# A helical minibinder against a peptide ABC transporter substrate-binding protein

The starting design was an 86-residue minibinder that laid its second and third helices against a largely helical face of the target, a peptide ABC transporter substrate-binding protein. The structures and binding outcomes described here were all computed, and none was measured.

Target sequence, possibly a single domain of the protein: MINYMVEIIYSEKISEVENMLKIENIQYEFTSRDGFIFFGFYDMTDAYRFETLCSDEKIRFKRI

Starting binder sequence: SLSSPAGLRRRAELFDEMRRRYDRLAADVPEDDDVAHFDIAYEIYEEIRAGAESDLEKRLARLAAYDLYDAIQREGEEARRRREQQ

A model of the two together, with the target as the first chain:
């Protein structure tokens, strides 16, 4: 599983990313704690689709 | 539009360009280093997206990058199968 951390300041943009992940049928885990949002992906293709969507939305992320 | 004949043609052109760059940059990367392969593909996408002049072009670049990620995944699975058959 590939995990990412995003600051909660991006929460509205993250809603758009979640919508796109659902439209694209990408399975993901989502949690929020301590001012951060965490995404988890089960394969490399889905993880890199997420990174690509974040670039489109100008969301900074950190691979954990 | 993304699904128009022109859009589909442009997506294919972007994929071909991304694929050529990827083949060059990944030539010396071990075939089982999945992270390195995908990172190269992602970096190529970032460069092409940065030069895109329209929202349509940016979306086509994203779809072409998806096509490249799919190809990398299939090729990695094929390479793993070859090793397991030895």
């Amino acid at each position: 599983m590939i995990n990412y951390m995003v600051e909660i300041i991006y929460s509205e943009k993250i809603s758009e990313v979640e919508n796109m992940l659902k439209i694209e049928n990408i399975q993901y885990e989502f949690t929020s704690r301590d001012g951060f949002i965490f995404f988890g992906f089960y394969d490399m293709t889905d993880a890199y689709r997420f990174e690509t969507l974040c670039s489109d939305e100008k969301i900074r992320f950190k691979r954990i | 539009s993304l699904s128009s004949p022109a859009g589909l043609r442009r997506r294919a052109e972007l994929f071909d360009e991304m694929r050529r760059r990827y083949d060059r940059l990944a030539a010396d990367v071990p075939e089982d280093d999945d992270v390195a392969h995908f990172d190269i593909a992602y970096e190529i996408y970032e460069e092409i997206r940065a030069g895109a002049e329209s929202d349509l072009e940016k979306r086509l670049a994203r779809l072409a990058a998806y096509d490249l990620y799919d190809a990398i995944q299939r090729e990695g699975e094929e390479a793993r199968r070859r090793r397991e058959q030895q």

On binder helix 2, Val35, Phe38, Asp39 and Tyr42 covered target Met44 and Tyr48, while Tyr45, Glu46 and Arg49 reached target Thr52, Ser55 and Asp56. On helix 3, Tyr66 and Tyr69 lay against target Arg49 and Thr52, flanked by salt bridges from binder Arg62 and Asp70. Each step mutated the parent sequence, meaning the best design up to that point.

## Helix 2 along the target face from Met44 to Asp56

Step 1 introduced Phe38Ile, replacing a ring that rested on target Met44 and Tyr48. With this mutation present, the binder's hold was predicted to loosen greatly, and the starting design was kept. No reliable bound arrangement emerged. The shorter, β-branched isoleucine may have been unable to reach across the hydrophobic patch.

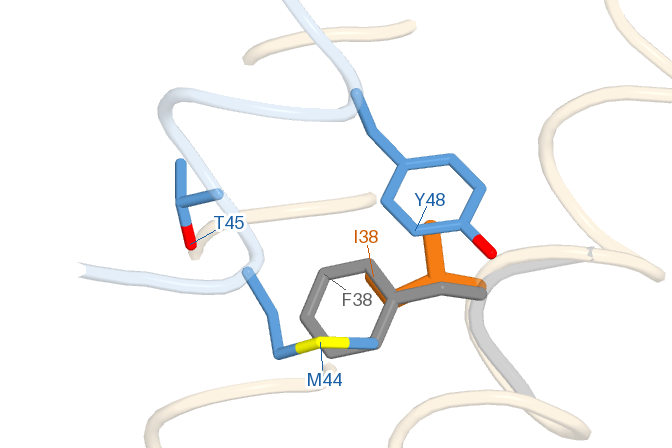
Phe38Ile overlaid on the parent pose near target Met44, Thr45 and Tyr48, with the old side chain gray, the new one orange and target residues blue. Only one of the repeated predictions is pictured each time, with dashes for its possible hydrogen bonds; the text goes by what most predictions agree on, which may be fewer bonds.

Step 2 made Arg49Ala in binder helix 2, where the arginine formed a salt bridge with target Asp56 and a hydrogen bond to its backbone. The prediction was that binding would improve, and the variant became the parent sequence. Ala49 had no persistent target contact. Binder Tyr42 gained packing against target Thr52, while both it and Glu46 lost hydrogen bonds to target Ser55. These contacts did not readily explain the gain, although the arginine may have been redundant with binder Arg62, which also paired with target Asp56.

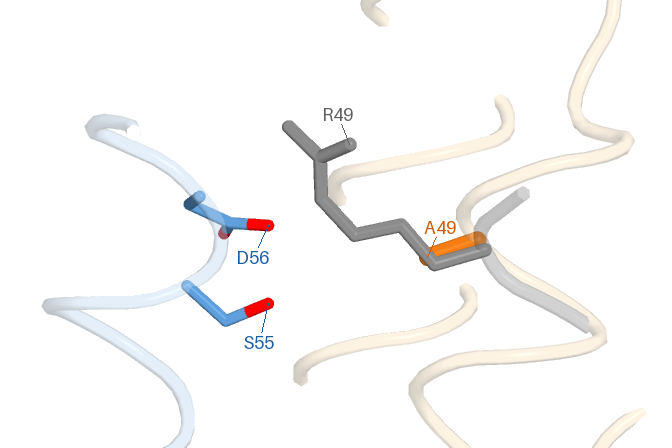
Binder mutation Arg49Ala beside target Ser55 and Asp56.

Step 3 evaluated Val35Glu, Phe38Met and Tyr42Leu together. In the parent sequence, Val35 touched target Met44, Phe38 covered target Met44, Thr45 and Tyr48, and Tyr42 lay across target Tyr48, Glu51, Thr52 and Ser55. This binder was predicted to bind more strongly than its parent, and all three mutations were carried forward.

Glu35 now formed a salt bridge with target Arg63, Met38 rested on target Met44 and Tyr48, and Leu42 sat against target Tyr48 and Thr52. Nearby, binder Asp34 and Tyr45 gained packing against target Met44 and Asp56, respectively, and Glu46 recovered its hydrogen bond to target Ser55. A new charge pair and slimmer hydrophobic side chains may have seated the helix better, but no single mutation could be credited.

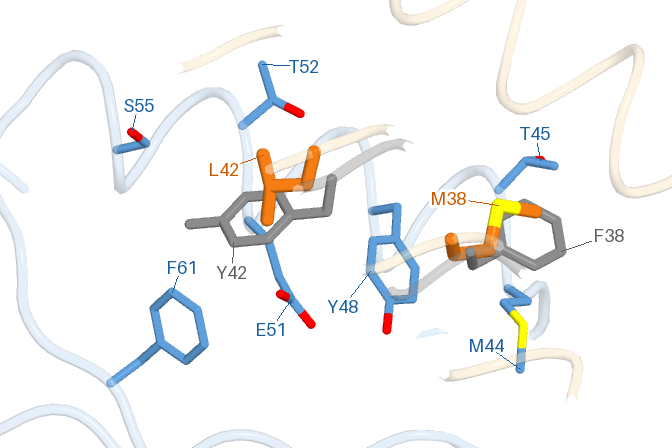
Tyr42Leu and Phe38Met among target residues including Met44, Tyr48, Glu51 and Thr52.

## Around target Ser55 and Asp56

In step 4 the binder was altered by Arg62Gln. This helix 3 arginine bridged target Glu24 and Asp56 and lay against target Thr52 and Leu53. The modelled grip was loosened, so the mutation was dropped. Gln62 made only a hydrogen bond to target Asp56, and binder Tyr66 and Tyr69 lost contact with target Glu24 and Arg49, respectively. A shorter, neutral side chain probably could not serve both carboxylates.

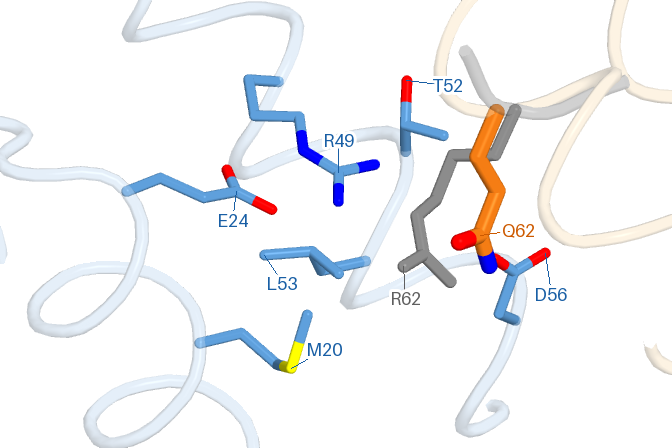
Arg62Gln with target Glu24, Thr52, Leu53, Asp56 and their neighbors.

Step 5 combined Met38Phe, Tyr45Arg and Ala79Arg. Met38 had touched target Met44 and Tyr48, Tyr45 had lain against target Thr52 and Asp56 with a hydrogen bond to the latter, and Ala79 had no lasting contact. So edited, the binder was expected to bind much less strongly, and the parent sequence stood. Phe38 covered target Met44, Thr45 and Tyr48, Arg45 touched target Thr52 and paired with Asp56, and Arg79 stayed unengaged. Binder Asp34 and Glu46 lost packing against target Met44 and Ser55. These modest shifts did not account for so large a decline.

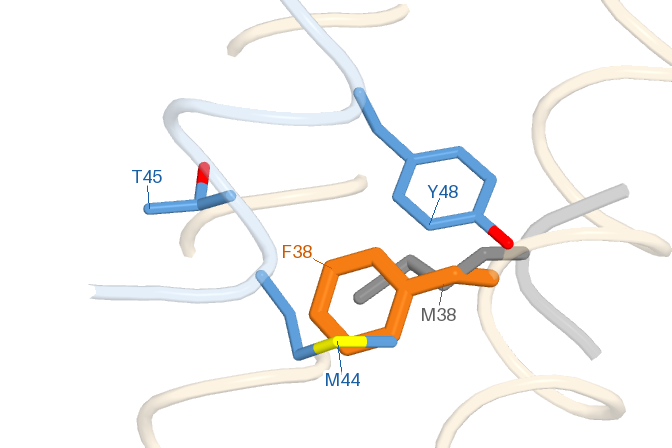
Met38Phe against target Met44, Thr45 and Tyr48.

Step 6 reversed a charge with Glu46Lys, at a residue that hydrogen-bonded to target Ser55. Modeling suggested that the binder retained about the same affinity, and the mutation was not adopted. Lys46 only grazed the serine, binder Glu35 lost its salt bridge to target Arg63, and Leu42 gained contact with target Glu51. The bond to the serine therefore seemed to contribute little, consistent with step 2.

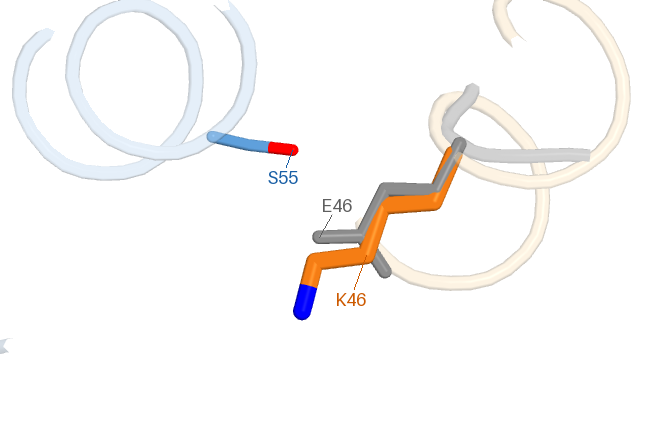
Glu46Lys next to target Ser55.

## Helix 3 and its neighbors on helix 2

Step 7 introduced Lys58Tyr, Tyr66Gln and Gln73Asn along helix 3. Lys58 had paired with target Asp56, and Tyr66 had hydrogen-bonded to target Glu24 while covering target Arg49 and Thr52. Gln73 had bonded to target Asp43 and touched Thr45. With these mutations present, the predicted hold weakened sharply, and they were discarded. The variant could not be placed on the target with confidence. Disturbing contacts along the whole helix may have been too much, though the individual costs were unresolved.

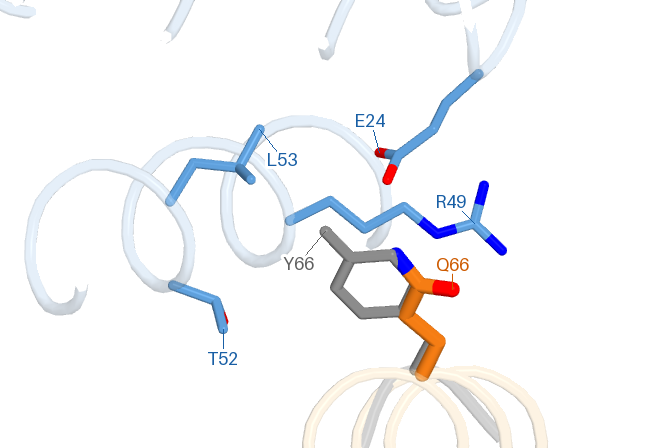
Tyr66Gln overlaid on the parent pose, with target Glu24, Arg49, Thr52 and Leu53.

Step 8 made Leu25Arg, Lys58Arg and Gln73Glu. Leu25, on helix 1, had no stable target contact, whereas Lys58 paired with target Asp56 and Gln73 met target Asp43 and Thr45. Binding was predicted to be essentially untouched, and the parent sequence was kept. Arg25 remained off the interface and Arg58 preserved the salt bridge. Glu73 still touched target Thr45 but lost the bond to Asp43, suggesting that this bond was dispensable.

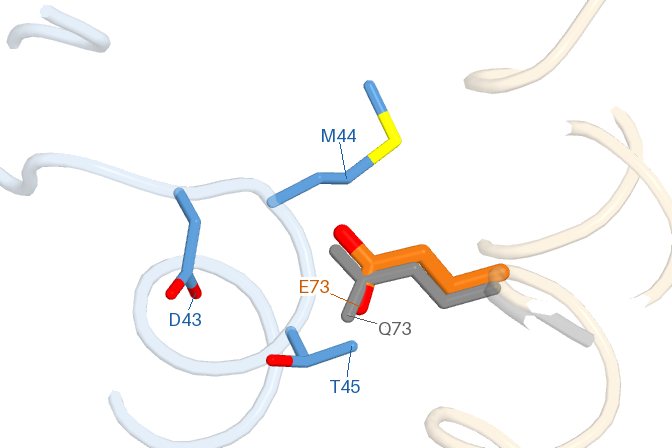
Gln73Glu beside target Asp43, Met44 and Thr45.

Step 9 evaluated Asp39Trp, Lys58Tyr and Gln73Tyr. Asp39 had hydrogen-bonded to target Tyr48 and paired with target Arg63, despite lying near the like charge of target Glu51. Lys58 and Gln73 had engaged target Asp56 and Asp43. This binder was computed to bind far more weakly than the parent sequence and was set aside. No dependable complex was obtained. Bulky aromatic groups could not replace the salt bridges and may have crowded the interface. Lys58Tyr was shared with step 7, but was not isolated in either case.

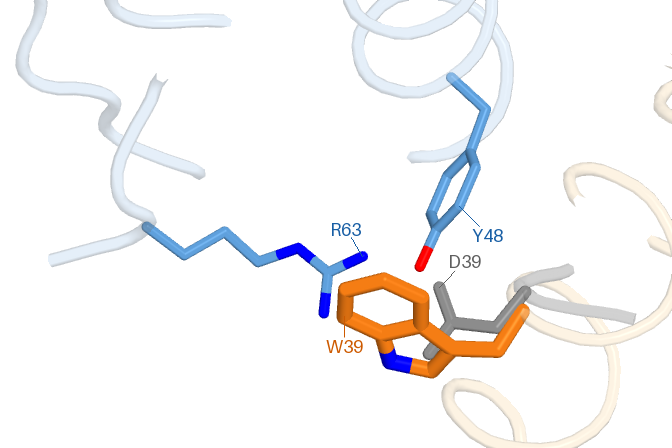
Asp39Trp overlaid on the parent pose, with target Tyr48 and Arg63.

In step 10 the binder was altered by Tyr66Ala, removing the ring that contacted target Glu24, Arg49 and Thr52. Its predicted grip stayed about as it was, and the parent sequence was unchanged. Ala66 touched only target Arg49, and binder Asp70 lost its salt bridge to that residue. New hydrogen bonds, from the backbone of binder Tyr69 to target Thr45 and from Gln73 to the backbone of target Met44, may have compensated. Despite its broad contacts, the tyrosine appeared replaceable.

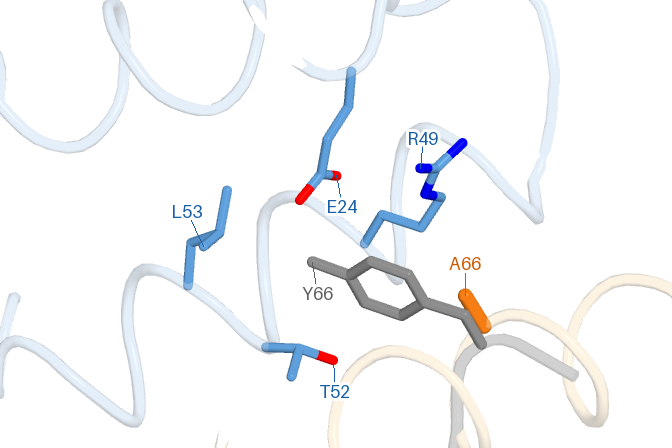
Tyr66Ala facing target Glu24, Arg49, Thr52 and Leu53.

Step 11 combined Asp34Phe, Glu46Tyr and Tyr69Thr. Asp34 had touched target Met44 and Glu46 had bonded to target Ser55. Tyr69 had nestled among target Thr45, Tyr48 and Arg49, with a hydrogen bond to target Thr52. Edited in this way, the binder was expected to bind far less strongly, and the set was rejected. Its position on the target was uncertain. Threonine was probably too small to fill the tyrosine's site, although the two added rings could also have contributed.

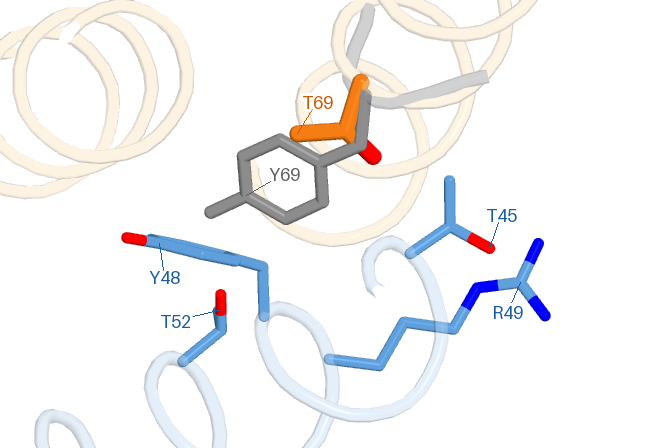
Tyr69Thr overlaid on the parent pose, with target Thr45, Tyr48, Arg49 and Thr52.

Step 12 introduced Glu46Pro, Asp70Ser and Gln73Val, at residues that made polar contacts with target Ser55, Arg49 and Asp43, respectively. Modeling suggested that the binder lost much of its affinity, so none was kept. Pro46 and Ser70 scarcely reached the target, while Val73 rested on target Met44 and Thr45. Binder Met38 lost contact with target Met44, and Asp39 with target Tyr48. Proline, which lacks a backbone amide hydrogen, may have distorted helix 2, with the lost salt bridge at position 70 possibly adding to the cost.

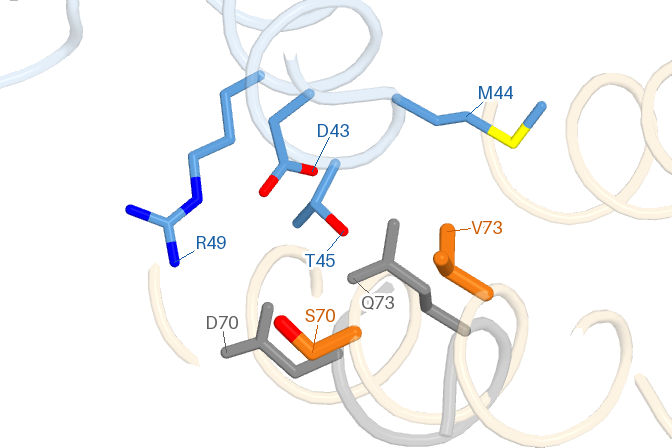
Gln73Val and Asp70Ser near target Asp43, Met44, Thr45 and Arg49.

## The target loop residues Arg63 and Asp43

Step 13 made Glu35Asp, shortening the acid that paired with target Arg63. With aspartate present, the binder's hold was predicted to stay much the same, and Glu35 was retained. Asp35 kept the salt bridge and added hydrogen bonds to target Tyr48, but binder Asp39 lost its pairing with target Arg63 and Leu42 its packing against target Tyr48. The gains and losses plausibly cancelled.

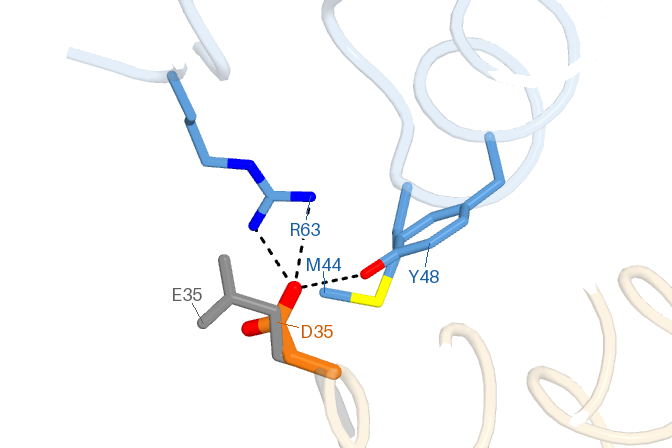
Glu35Asp with target Met44, Tyr48 and Arg63.

Step 14 placed Gln73Lys where the glutamine bonded to target Asp43 and touched Thr45. The prediction was that binding would be largely unaffected, and the parent sequence stood. Lys73 formed a salt bridge with the aspartate and still touched the threonine, while binder Leu42 lost contact with target Tyr48. A charge pair at the interface edge, where water competes, may have been worth no more than the hydrogen bond it replaced.

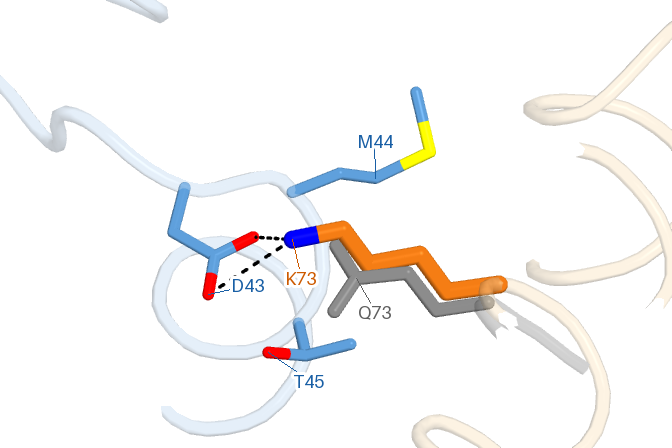
Gln73Lys beside target Asp43, Met44 and Thr45.

## Helix 3 against target Arg49 and Thr52

Step 15 evaluated Tyr69Phe, Asp70Phe and Gln73Arg. The original side chains supplied a hydrogen bond to target Thr52, a salt bridge to target Arg49 and a hydrogen bond to target Asp43, respectively. This binder was predicted to bind far more weakly than the parent sequence and was not carried forward. No trustworthy binding geometry was found. Removing the hydroxyl and the adjacent acid together may have been responsible, as may the added bulk.

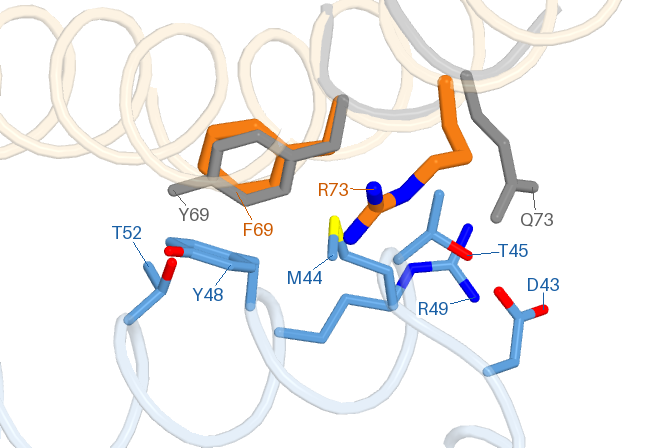
Tyr69Phe and Gln73Arg overlaid on the parent pose, with target residues including Asp43, Tyr48, Arg49 and Thr52.

In step 16 the binder was altered by Tyr69Phe alone, deleting only the hydroxyl that bonded to target Thr52. Its computed grip was thereby loosened, though less than in step 15, and tyrosine was kept. Phe69 still lay against target Thr45, Tyr48, Arg49 and Thr52. Farther away, binder Glu35 and Lys58 lost their salt bridges, and Tyr45 its packing against target Asp56. The hydroxyl thus seemed to help position the binder in a way that the ring alone could not.

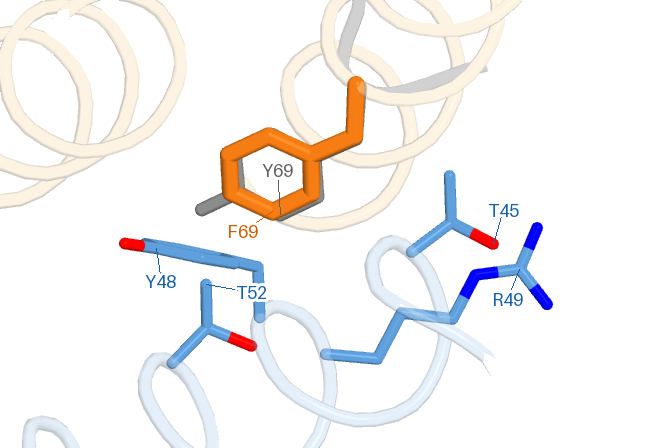
Tyr69Phe among target Thr45, Tyr48, Arg49 and Thr52.

Step 17 made Asp70Asn, neutralizing the partner of target Arg49 with little change in size. With this mutation the binder was expected to bind less strongly, and aspartate stayed. Asn70 only brushed target Thr45 and Arg49, and binder Tyr69 lost its packing against that arginine. The charge may have held the arginine against the ring. Because the salt bridge had vanished without penalty in step 10, its value probably depended on the surrounding contacts.

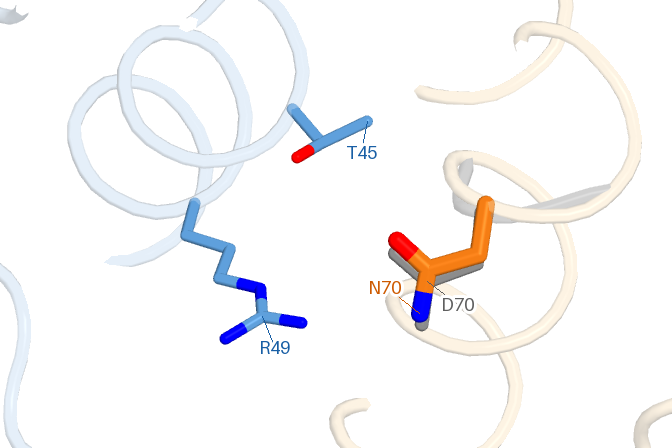
Asp70Asn next to target Thr45 and Arg49.

Step 18 introduced Arg62Met at the arginine that paired with target Glu24 and Asp56 and lay on target Thr52 and Leu53. Modeling suggested that the binder lost affinity, and the parent sequence was retained. Met62 preserved the packing but neither salt bridge. Together with Arg62Gln, this implied that the acidic site needed a positive charge, which neither packing nor a neutral hydrogen bond replaced.

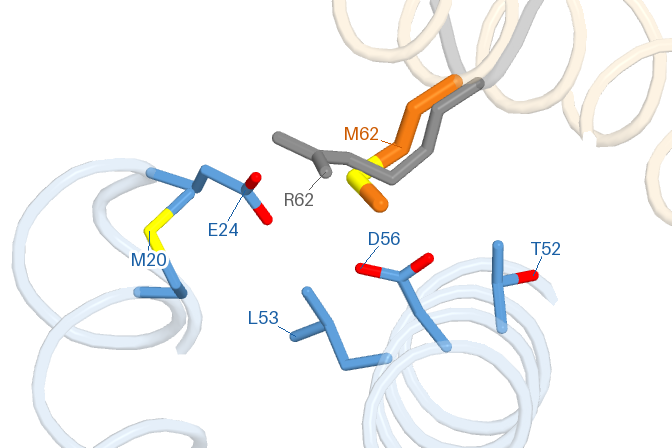
Arg62Met with target Met20, Glu24, Thr52, Leu53 and Asp56.

## The whole interface

The best design was the one reached in step 3, carrying Val35Glu, Phe38Met, Tyr42Leu and Arg49Ala. It was predicted to bind far better than the starting design, with a confidently modelled interface.

Final binder sequence: SLSSPAGLRRRAELFDEMRRRYDRLAADVPEDDDEAHMDIALEIYEEIAAGAESDLEKRLARLAAYDLYDAIQREGEEARRRREQQ

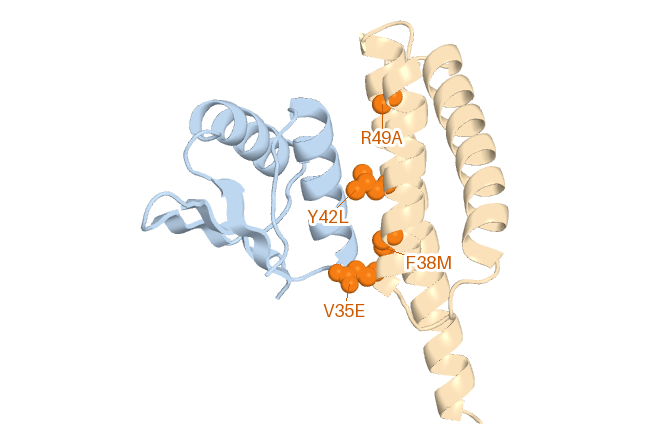
The final complex, with the target pale blue, the binder pale orange and side chains that differ from the start shown as orange spheres.

The predictions favored three anchors on binder helix 3, each supported by single mutations: arginine at 62 between target Glu24 and Asp56, tyrosine at 69 with its hydroxyl on target Thr52, and aspartate at 70 facing target Arg49. On helix 2 they favored alanine over arginine at 49 and, as a group, an acid at 35 for target Arg63 with methionine at 38 and leucine at 42 over target Met44, Tyr48 and Thr52. Binder Asp39, Tyr45 and a basic residue at 58 also appeared useful, but were changed only in combination. Positions 46, 66 and 73 each tolerated some substitution without predicted gain.

The predictions disfavored isoleucine at 38, neutral replacements at 62 or 70, and loss of the hydroxyl at 69. With less certainty about the individual causes, they also disfavored combinations that put proline within helix 2 or exchanged charged interface residues for bulky aromatic ones.